Student: What is the target, and where is its site?

Tutor: It is an AcrR family transcriptional regulator from Prauserella, possibly just one domain. The site is mostly helical, combining nonpolar side chains with charged and polar ones.

Student: Here is the target sequence: MGGHRQGIVTAAREIAVEQGMAALSVRAVAARAGVGASTLRYYFPTQRDLYDVVTDAVFDSRLGDLRIHDTRIPAVDRLVECLRQFVTPADGLEQWAATVAAVAGPDSTPDRRALWASAVRRAHERVTAWLEVLAAEGALRDGDPVRHARLLVLGIDGGSLWLLTSEASDLEQEIDEILRDLAATVLR

And the starting minibinder, 66 residues long: SEAEEVFRRARKALLEIMKKRDAEDPELQSFIGEFLGFMMLVEGGMITPREVEELREFAEKLEAAI

Modelled complex:
């Protein structure tokens, strides 16, 4: 049983590397992994779960915890540097906007929206984990870290939209100020 | 396009590494994740010139790791 799950994860990522996200299907992954469809559905009941396998790999490779555990550094500074990893640099904001238009616009597809949703779930889980570290230190405001993390994820996307029309002379400084404002909403 | 050509170069190198290494190799898993991130940008037609240069550097890194 456990060996099947590892084999399925491997198969899904191999198909994605070889053929792209559109090729991920229960049938294709099961065939590559050498298992029946019912075995695959036991571990990955939905197409969404297969997308999560790929987005987990992306997030694990691109994000670090940085100094989140270093209690010698103020909690706000630790949280801001971690959140900064989710924010597109100023020279990438147009690319971010094009991605949003592709997901939200009239030419979007259920698969494209499901992939976006998978990325959002992974970001929310990582931010939740960072907030749980800060909660254990007593630095987090009262309330559920999962709900606090949702506000931060929403705020980062809203901040990116804000920055697209900003007339500020230093967009990188404005990004830092937005992240500090967001962090302050969840910290003591 | 230049982005697609560099992307195919990176994929080719990664597939060779995947044939040689254990799927549980942490470095291989990092390469796969980084590659899949670039794949999402290229397939969406949303990759910037700076990101194409990053992809080129990544392709070179993969080739050195074969």
């Amino acid at each position: 049983m456990g060996g099947h799950r590892q084999g399925i994860v491997t198969a899904a990522r191999e198909i994605a590397v070889e053929q792209g996200m559109a090729a991920l299907s229960v049938r294709a992954v099961a065939a590559r992994a050498g298992v029946g469809a019912s075995t695959l559905r036991y571990y990955f009941p939905t197409q969404r779960d297969l997308y999560d396998v790929v987005t987990d790999a992306v997030f694990d490779s691109r994000l670090g915890d940085l100094r989140i555990h270093d209690t010698r550094i103020p909690a706000v500074d630790r949280l801001v540097e971690c959140l900064r990893q989710f924010v597109t640099p100023a020279d990438g904001l147009e690319q971010w906007a094009a991605t949003v238009a592709a997901v939200a616009g009239p030419d979007s597809t259920p698969d494209r929206r499901a992939l976006w949703a998978s990325a959002v779930r992974r970001a929310h889980e990582r931010v939740t984990a960072w907030l749980e570290v800060l909660a254990a230190e007593g630095a987090l405001r009262d309330g559920d870290p999962v709900r606090h993390a949702r506000l931060l994820v929403l705020g980062i996307d809203g901040g990116s939209l804000w920055l697209l029309t900003s007339e500020a002379s230093d967009l990188e400084q404005e990004i830092d100020e937005i992240l500090r404002d967001l962090a302050a909403t969840v910290l003591r | 396009s230049e982005a697609e050509e560099v992307f195919r170069r990176a994929r080719k190198a990664l597939l060779e590494i995947m044939k040689k290494r254990d799927a549980e190799d942490p470095e291989l898993q990092s390469f796969i994740g980084e590659f899949l991130g670039f794949m999402m940008l290229v397939e969406g037609g949303m990759i910037t010139p700076r990101e194409v240069e990053e992809l080129r550097e990544f392709a070179e890194k993969l080739e050195a790791a074969i």

Tutor: The structures and outcomes we discuss are all computed predictions, not measurements. Replacements are always in the binder, and each mutant is compared with the parent, the best design so far.

Student: Take L36R. Leu36, in binder helix 2, rests against the target's Ala16, Val17 and Val54.

Tutor: Predicted affinity falls sharply, and no reliable bound arrangement emerges. That nonpolar patch probably cannot accommodate a buried charge.

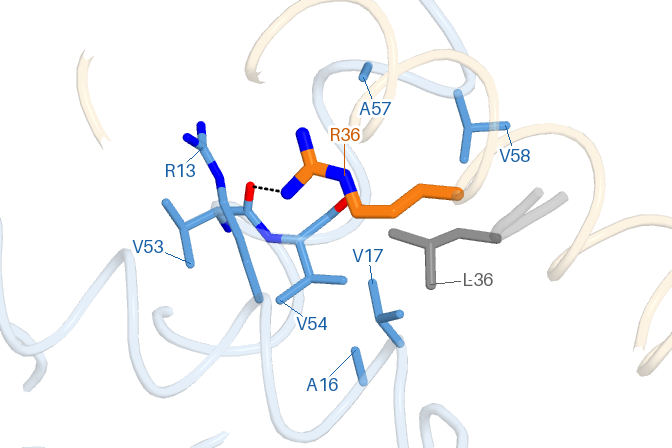
L36R near target Ala16, Val17 and Val54, with the old side chain gray, the new one orange and target residues blue. Only one of the repeated predictions is pictured each time, with dashes for its possible hydrogen bonds; the description keeps to bonds found in a majority of the models.

Student: What about Q29R/G44Q, both in helix 2? Gln29 hydrogen-bonds to target Arg13, while Gly44 has no lasting contact.

Tutor: A predicted gain, making this the parent. Arg29 has no consistent partner, but Gln44 hydrogen-bonds to target Arg112. That bond may be responsible, though neither replacement appears alone.

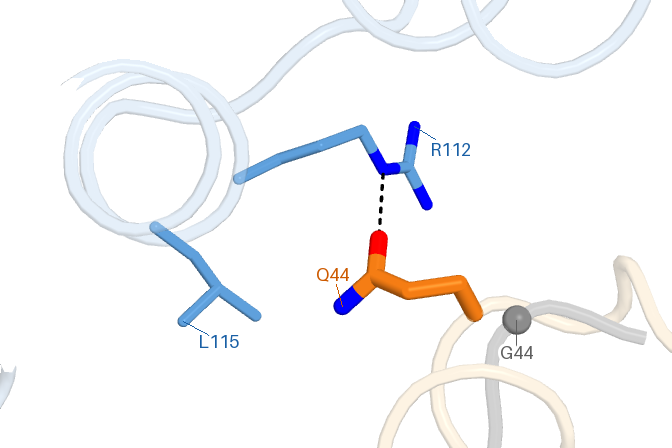
G44Q with target Arg112 and Leu115.

Student: And S30M/M40P? In helix 2, Ser30 grazes target Ser61, and Met40 lies against target Thr55, Val58 and Leu115.

Tutor: The modelled interaction gets weaker. Met30 reaches target Asp60 and Ser61, but Pro40 holds no contact, and binder Met39 loses target Ala16 and Met21. I suspect the proline, which tends to distort helices.

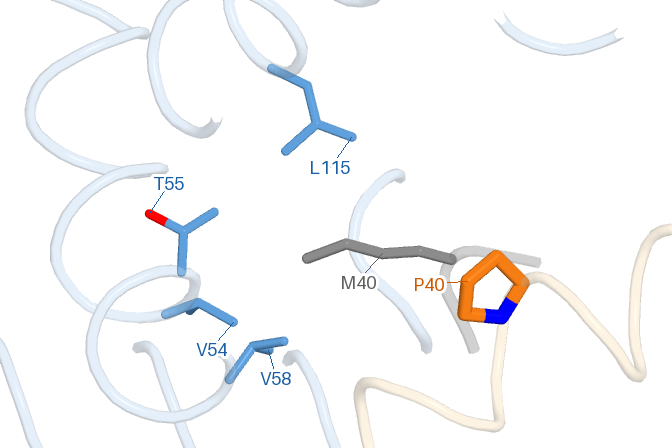
M40P with target Thr55, Val58 and Leu115.

Student: How about L36N, at the leucine facing target Ala16, Val17 and Val54?

Tutor: A large predicted loss, with no dependable placement of the binder. Asparagine is near leucine's size, so its polarity is the likely problem.

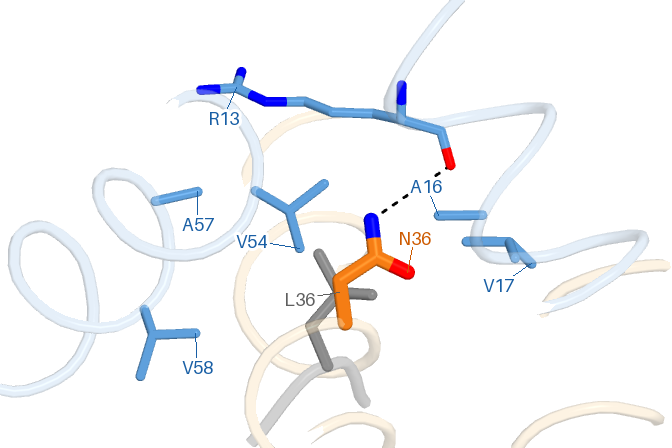
L36N with target Ala16, Val17 and Val54.

Student: And M40P alone, replacing the methionine against target Thr55, Val58 and Leu115?

Tutor: It is predicted to diminish binding. The same contacts vanish at binder positions 39 and 40, so proline suffices for a loss, probably by removing nonpolar bulk and disturbing the helix.

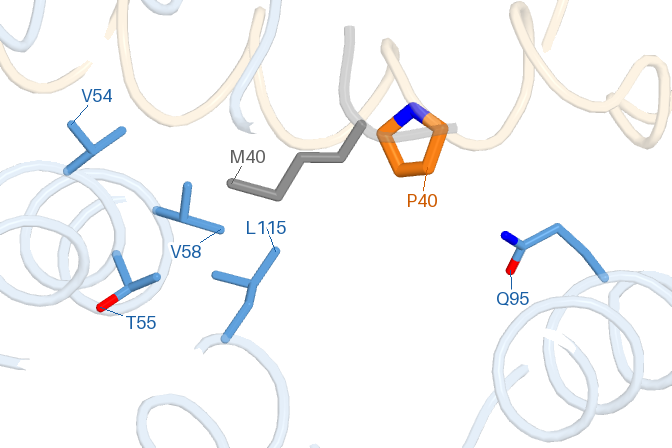
M40P with target Val54, Thr55, Val58 and Leu115.

Student: What of E24N/L36G? Glu24, in a loop, brushes target Gln6 and Thr10, and Leu36 covers the nonpolar patch.

Tutor: Predicted affinity falls steeply. Asn24 just reaches target Gln6, and Gly36 only skims target Val58. Leaving the patch uncovered is a plausible cause, but either replacement could contribute.

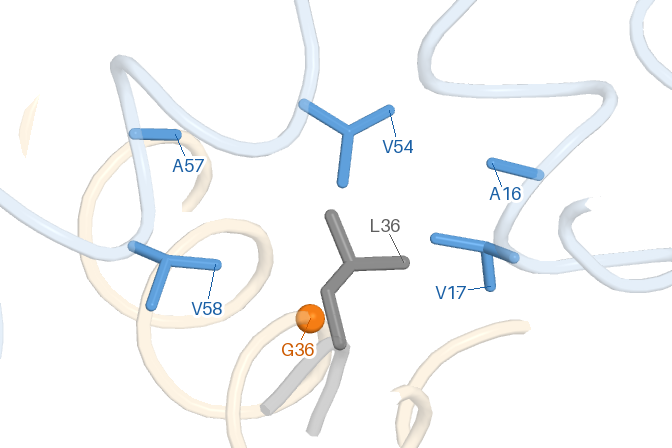
L36G with target Ala16, Val17, Val54 and Val58.

Student: Consider R11A/E24D. Arg11, in helix 1, lightly touches target Val17 and Glu18, as Glu24 does target Gln6 and Thr10.

Tutor: The modelled interaction gets much weaker, and the binder's position becomes uncertain. Such light contacts don't explain it, and the two effects cannot be separated.

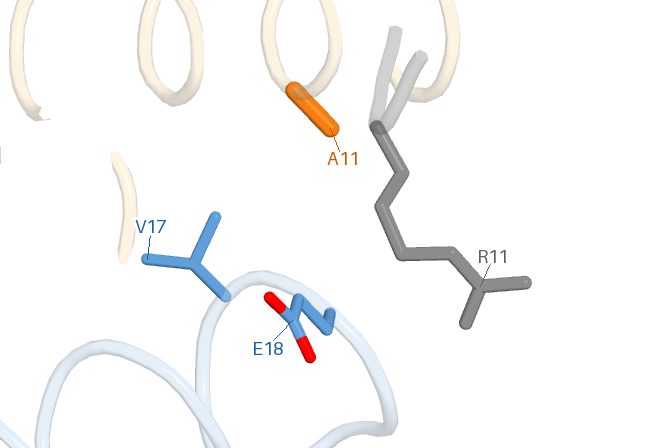
R11A with target Val17 and Glu18.

Student: And L14M, where helix 1 leans on target Val17?

Tutor: Predicted affinity is essentially unchanged. Met14 keeps that contact, so either nonpolar side chain seems adequate.

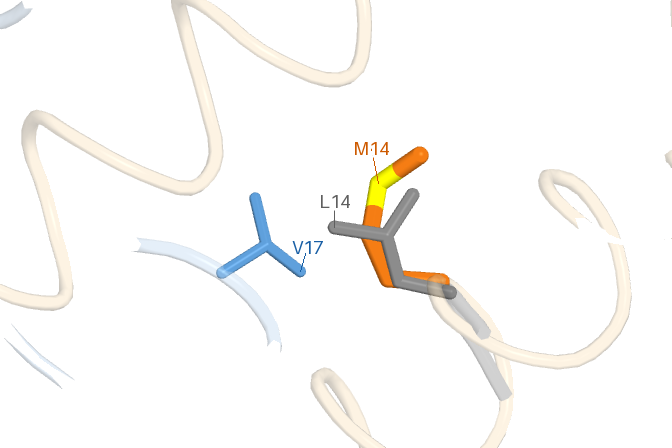
L14M with target Val17.

Student: What does L36M do, given leucine's contacts with target Ala16, Val17 and Val54?

Tutor: Predicted affinity falls. Met36 keeps them and adds target Met21, but binder Met39 loses target Ala16 and Met21. Perhaps the flexible chain displaces its neighbour, so being nonpolar is not enough.

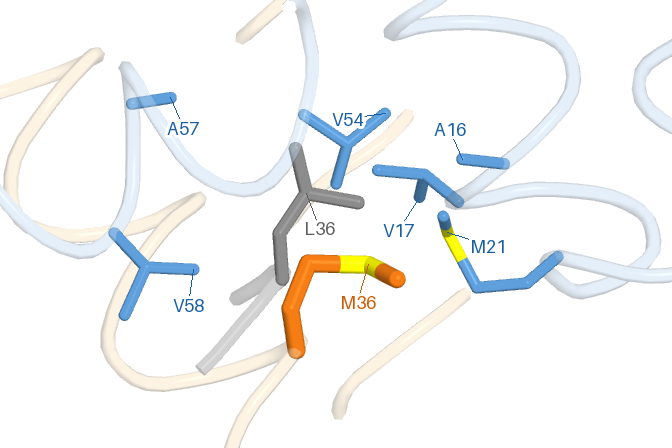
L36M with target Ala16, Val17, Met21 and Val54.

Student: Then G33S/L36F? Gly33, in helix 2, skims target Ala57, Val58 and Ser61, beside Leu36's patch.

Tutor: The modelled interaction holds about level, so the parent stays. Ser33 meets target Ala57, while Phe36 keeps leucine's contacts and adds target Arg13 and Ala57. The two effects could be small, or could cancel.

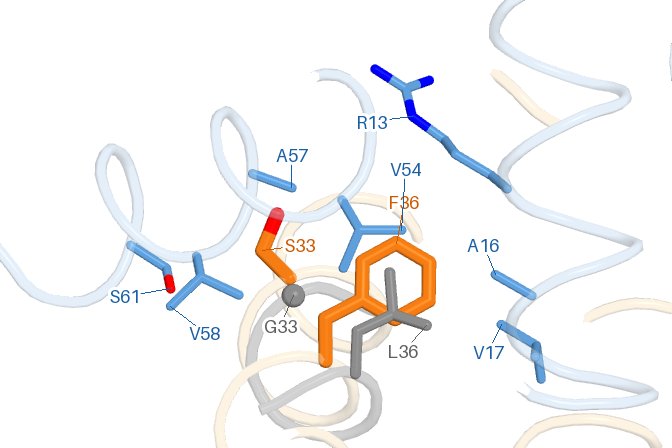
G33S/L36F with target Arg13, Val17, Val54, Ala57 and Ser61.

Student: And L36F alone, replacing the leucine on target Ala16, Val17 and Val54?

Tutor: It is predicted to boost binding and becomes the parent. The ring again extends to target Arg13 and Ala57, probably filling the patch more completely. Ser33 apparently offset that benefit, perhaps by crowding.

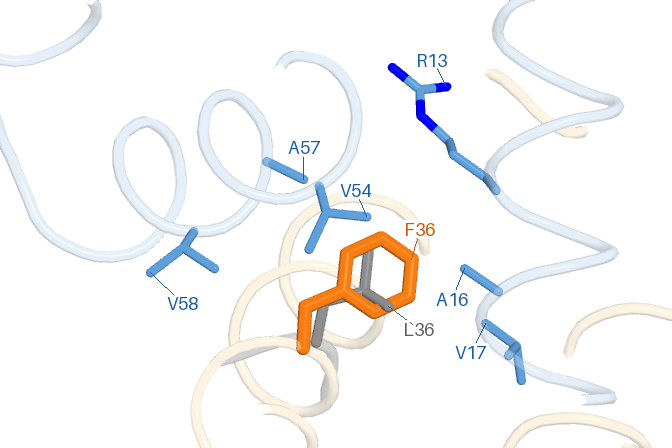
L36F with target Arg13, Ala16, Val17, Val54 and Ala57.

Student: What about E54K? The binder's Glu54, in helix 3, has no persistent partner.

Tutor: Predicted affinity rises, and this mutant is carried forward. Lys54 forms a salt bridge with target Asp91 and hydrogen-bonds to its backbone. Reversing the charge likely turns an unfavorable neighbour into a partner.

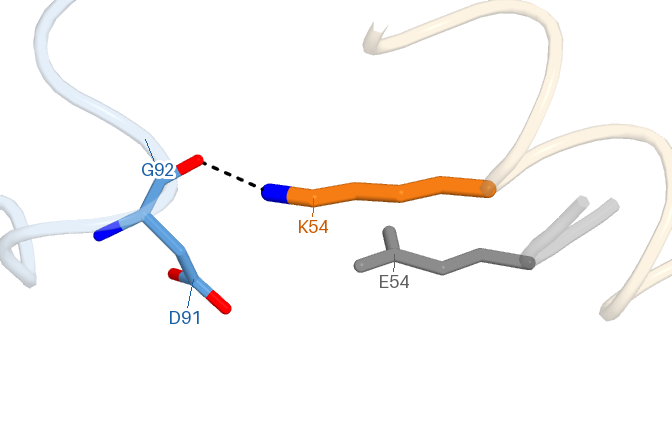
E54K with target Asp91 and Gly92.

Student: And T48I/E51M? Thr48, in a loop, and Glu51, in helix 3, both lie against target Gln95, with Thr48 also hydrogen-bonding to it.

Tutor: No appreciable predicted change, so neither is kept. Both new residues still meet Gln95. Ile48 retains the backbone hydrogen bond and adds target Glu94, perhaps compensating for the lost side-chain bond.

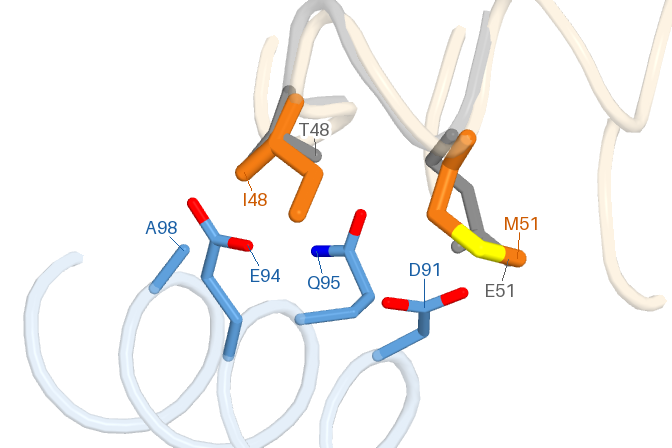
T48I/E51M with target Glu94 and Gln95.

Student: How does G37N fare? Gly37, in helix 2, makes glancing contact with target Val58 and Arg62.

Tutor: It is predicted to diminish binding greatly. Asn37 touches the same residues just as lightly, so the contacts offer little explanation. There may be too little room for a side chain.

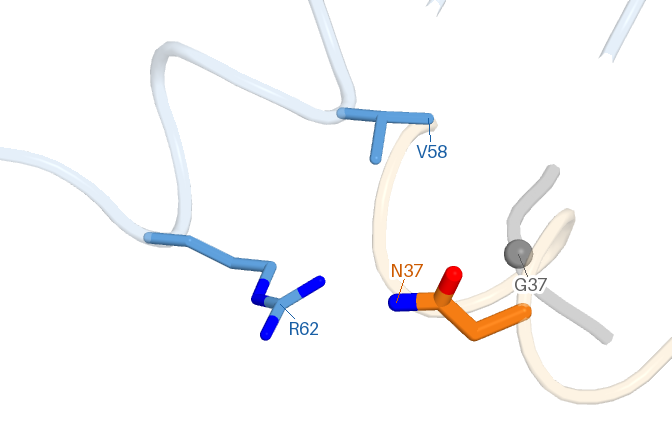
G37N with target Val58 and Arg62.

Student: And R29L? In this parent, Arg29 sits near the like-charged target Arg13 and forms a salt bridge with target Asp60.

Tutor: A large predicted loss. Leu29 only brushes target Arg13, Ala57 and Ser61. The salt bridge was probably worth more than relief from the repulsion.

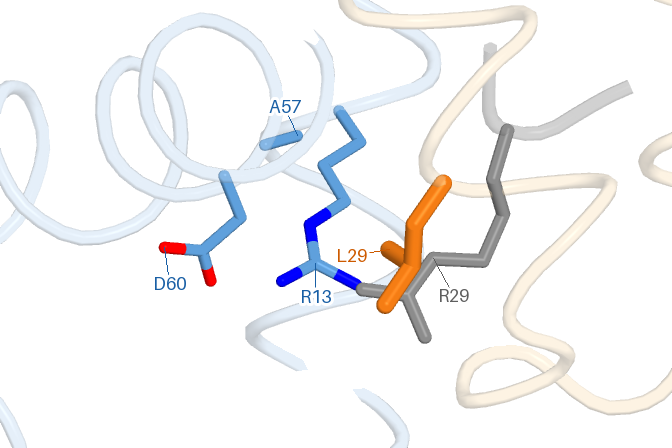
R29L with target Arg13, Ala57 and Asp60.

Student: What about L14F/E51R? Leu14 meets target Val17, and Glu51 meets target Gln95.

Tutor: The modelled interaction gets far weaker. Both contacts persist, and Arg51 pairs with target Asp91 but approaches the positive target Arg62. Binder Arg29 also loses its salt bridge. Repulsion or the ring's bulk might shift the binder, but neither replacement is isolated.

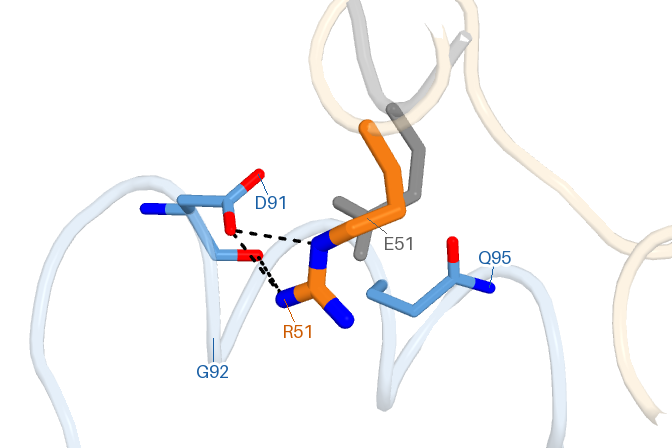
E51R with target Asp91, Gly92 and Gln95.

Student: And E24Q/F36M? Glu24 now hydrogen-bonds to target Gln6 and Thr10 and forms a salt bridge with target Arg13. Phe36 spans the patch from target Arg13 to Ala57.

Tutor: Predicted affinity falls. Gln24 merely grazes Gln6 and Thr10, and Met36 keeps only target Arg13 and Val54. The lost charge and the reduced coverage may both matter.

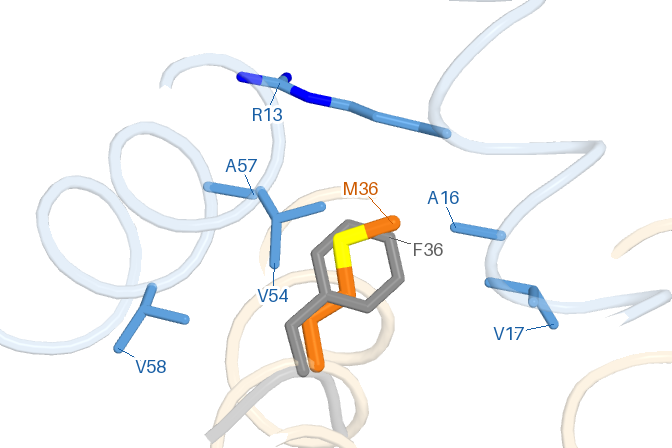
F36M with target Arg13, Ala16, Val17, Val54 and Ala57.

Student: Which design comes out best overall?

Tutor: The one carrying Q29R/L36F/G44Q/E54K, with a confidently modelled interface and a large predicted gain over the start. Its sequence is: SEAEEVFRRARKALLEIMKKRDAEDPELRSFIGEFFGFMMLVEQGMITPREVEKLREFAEKLEAAI

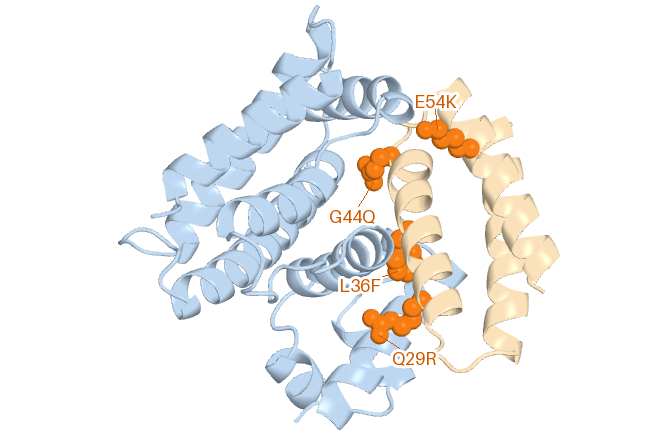
The final complex, with the target pale blue, the binder pale orange and side chains that differ from the start as orange spheres.

Student: So what does this target want from a binder?

Tutor: The predictions favor a nonpolar core: binder Phe36 over target Ala16, Val17, Val54 and Ala57, flanked by Met39 and Met40, with leucine or methionine at 14 against target Val17. Around it they favor binder Lys54 at target Asp91, Arg29 at target Asp60 and, less certainly, Gln44 at target Arg112 and Glu24 at target Arg13. Binder positions 48 and 51, against target Gln95, appear more tolerant.

They disfavor arginine, asparagine or methionine at binder position 36, proline at 40 and leucine at 29. Glycine looks safest at 33 and 37, where helix 2 runs close to the target.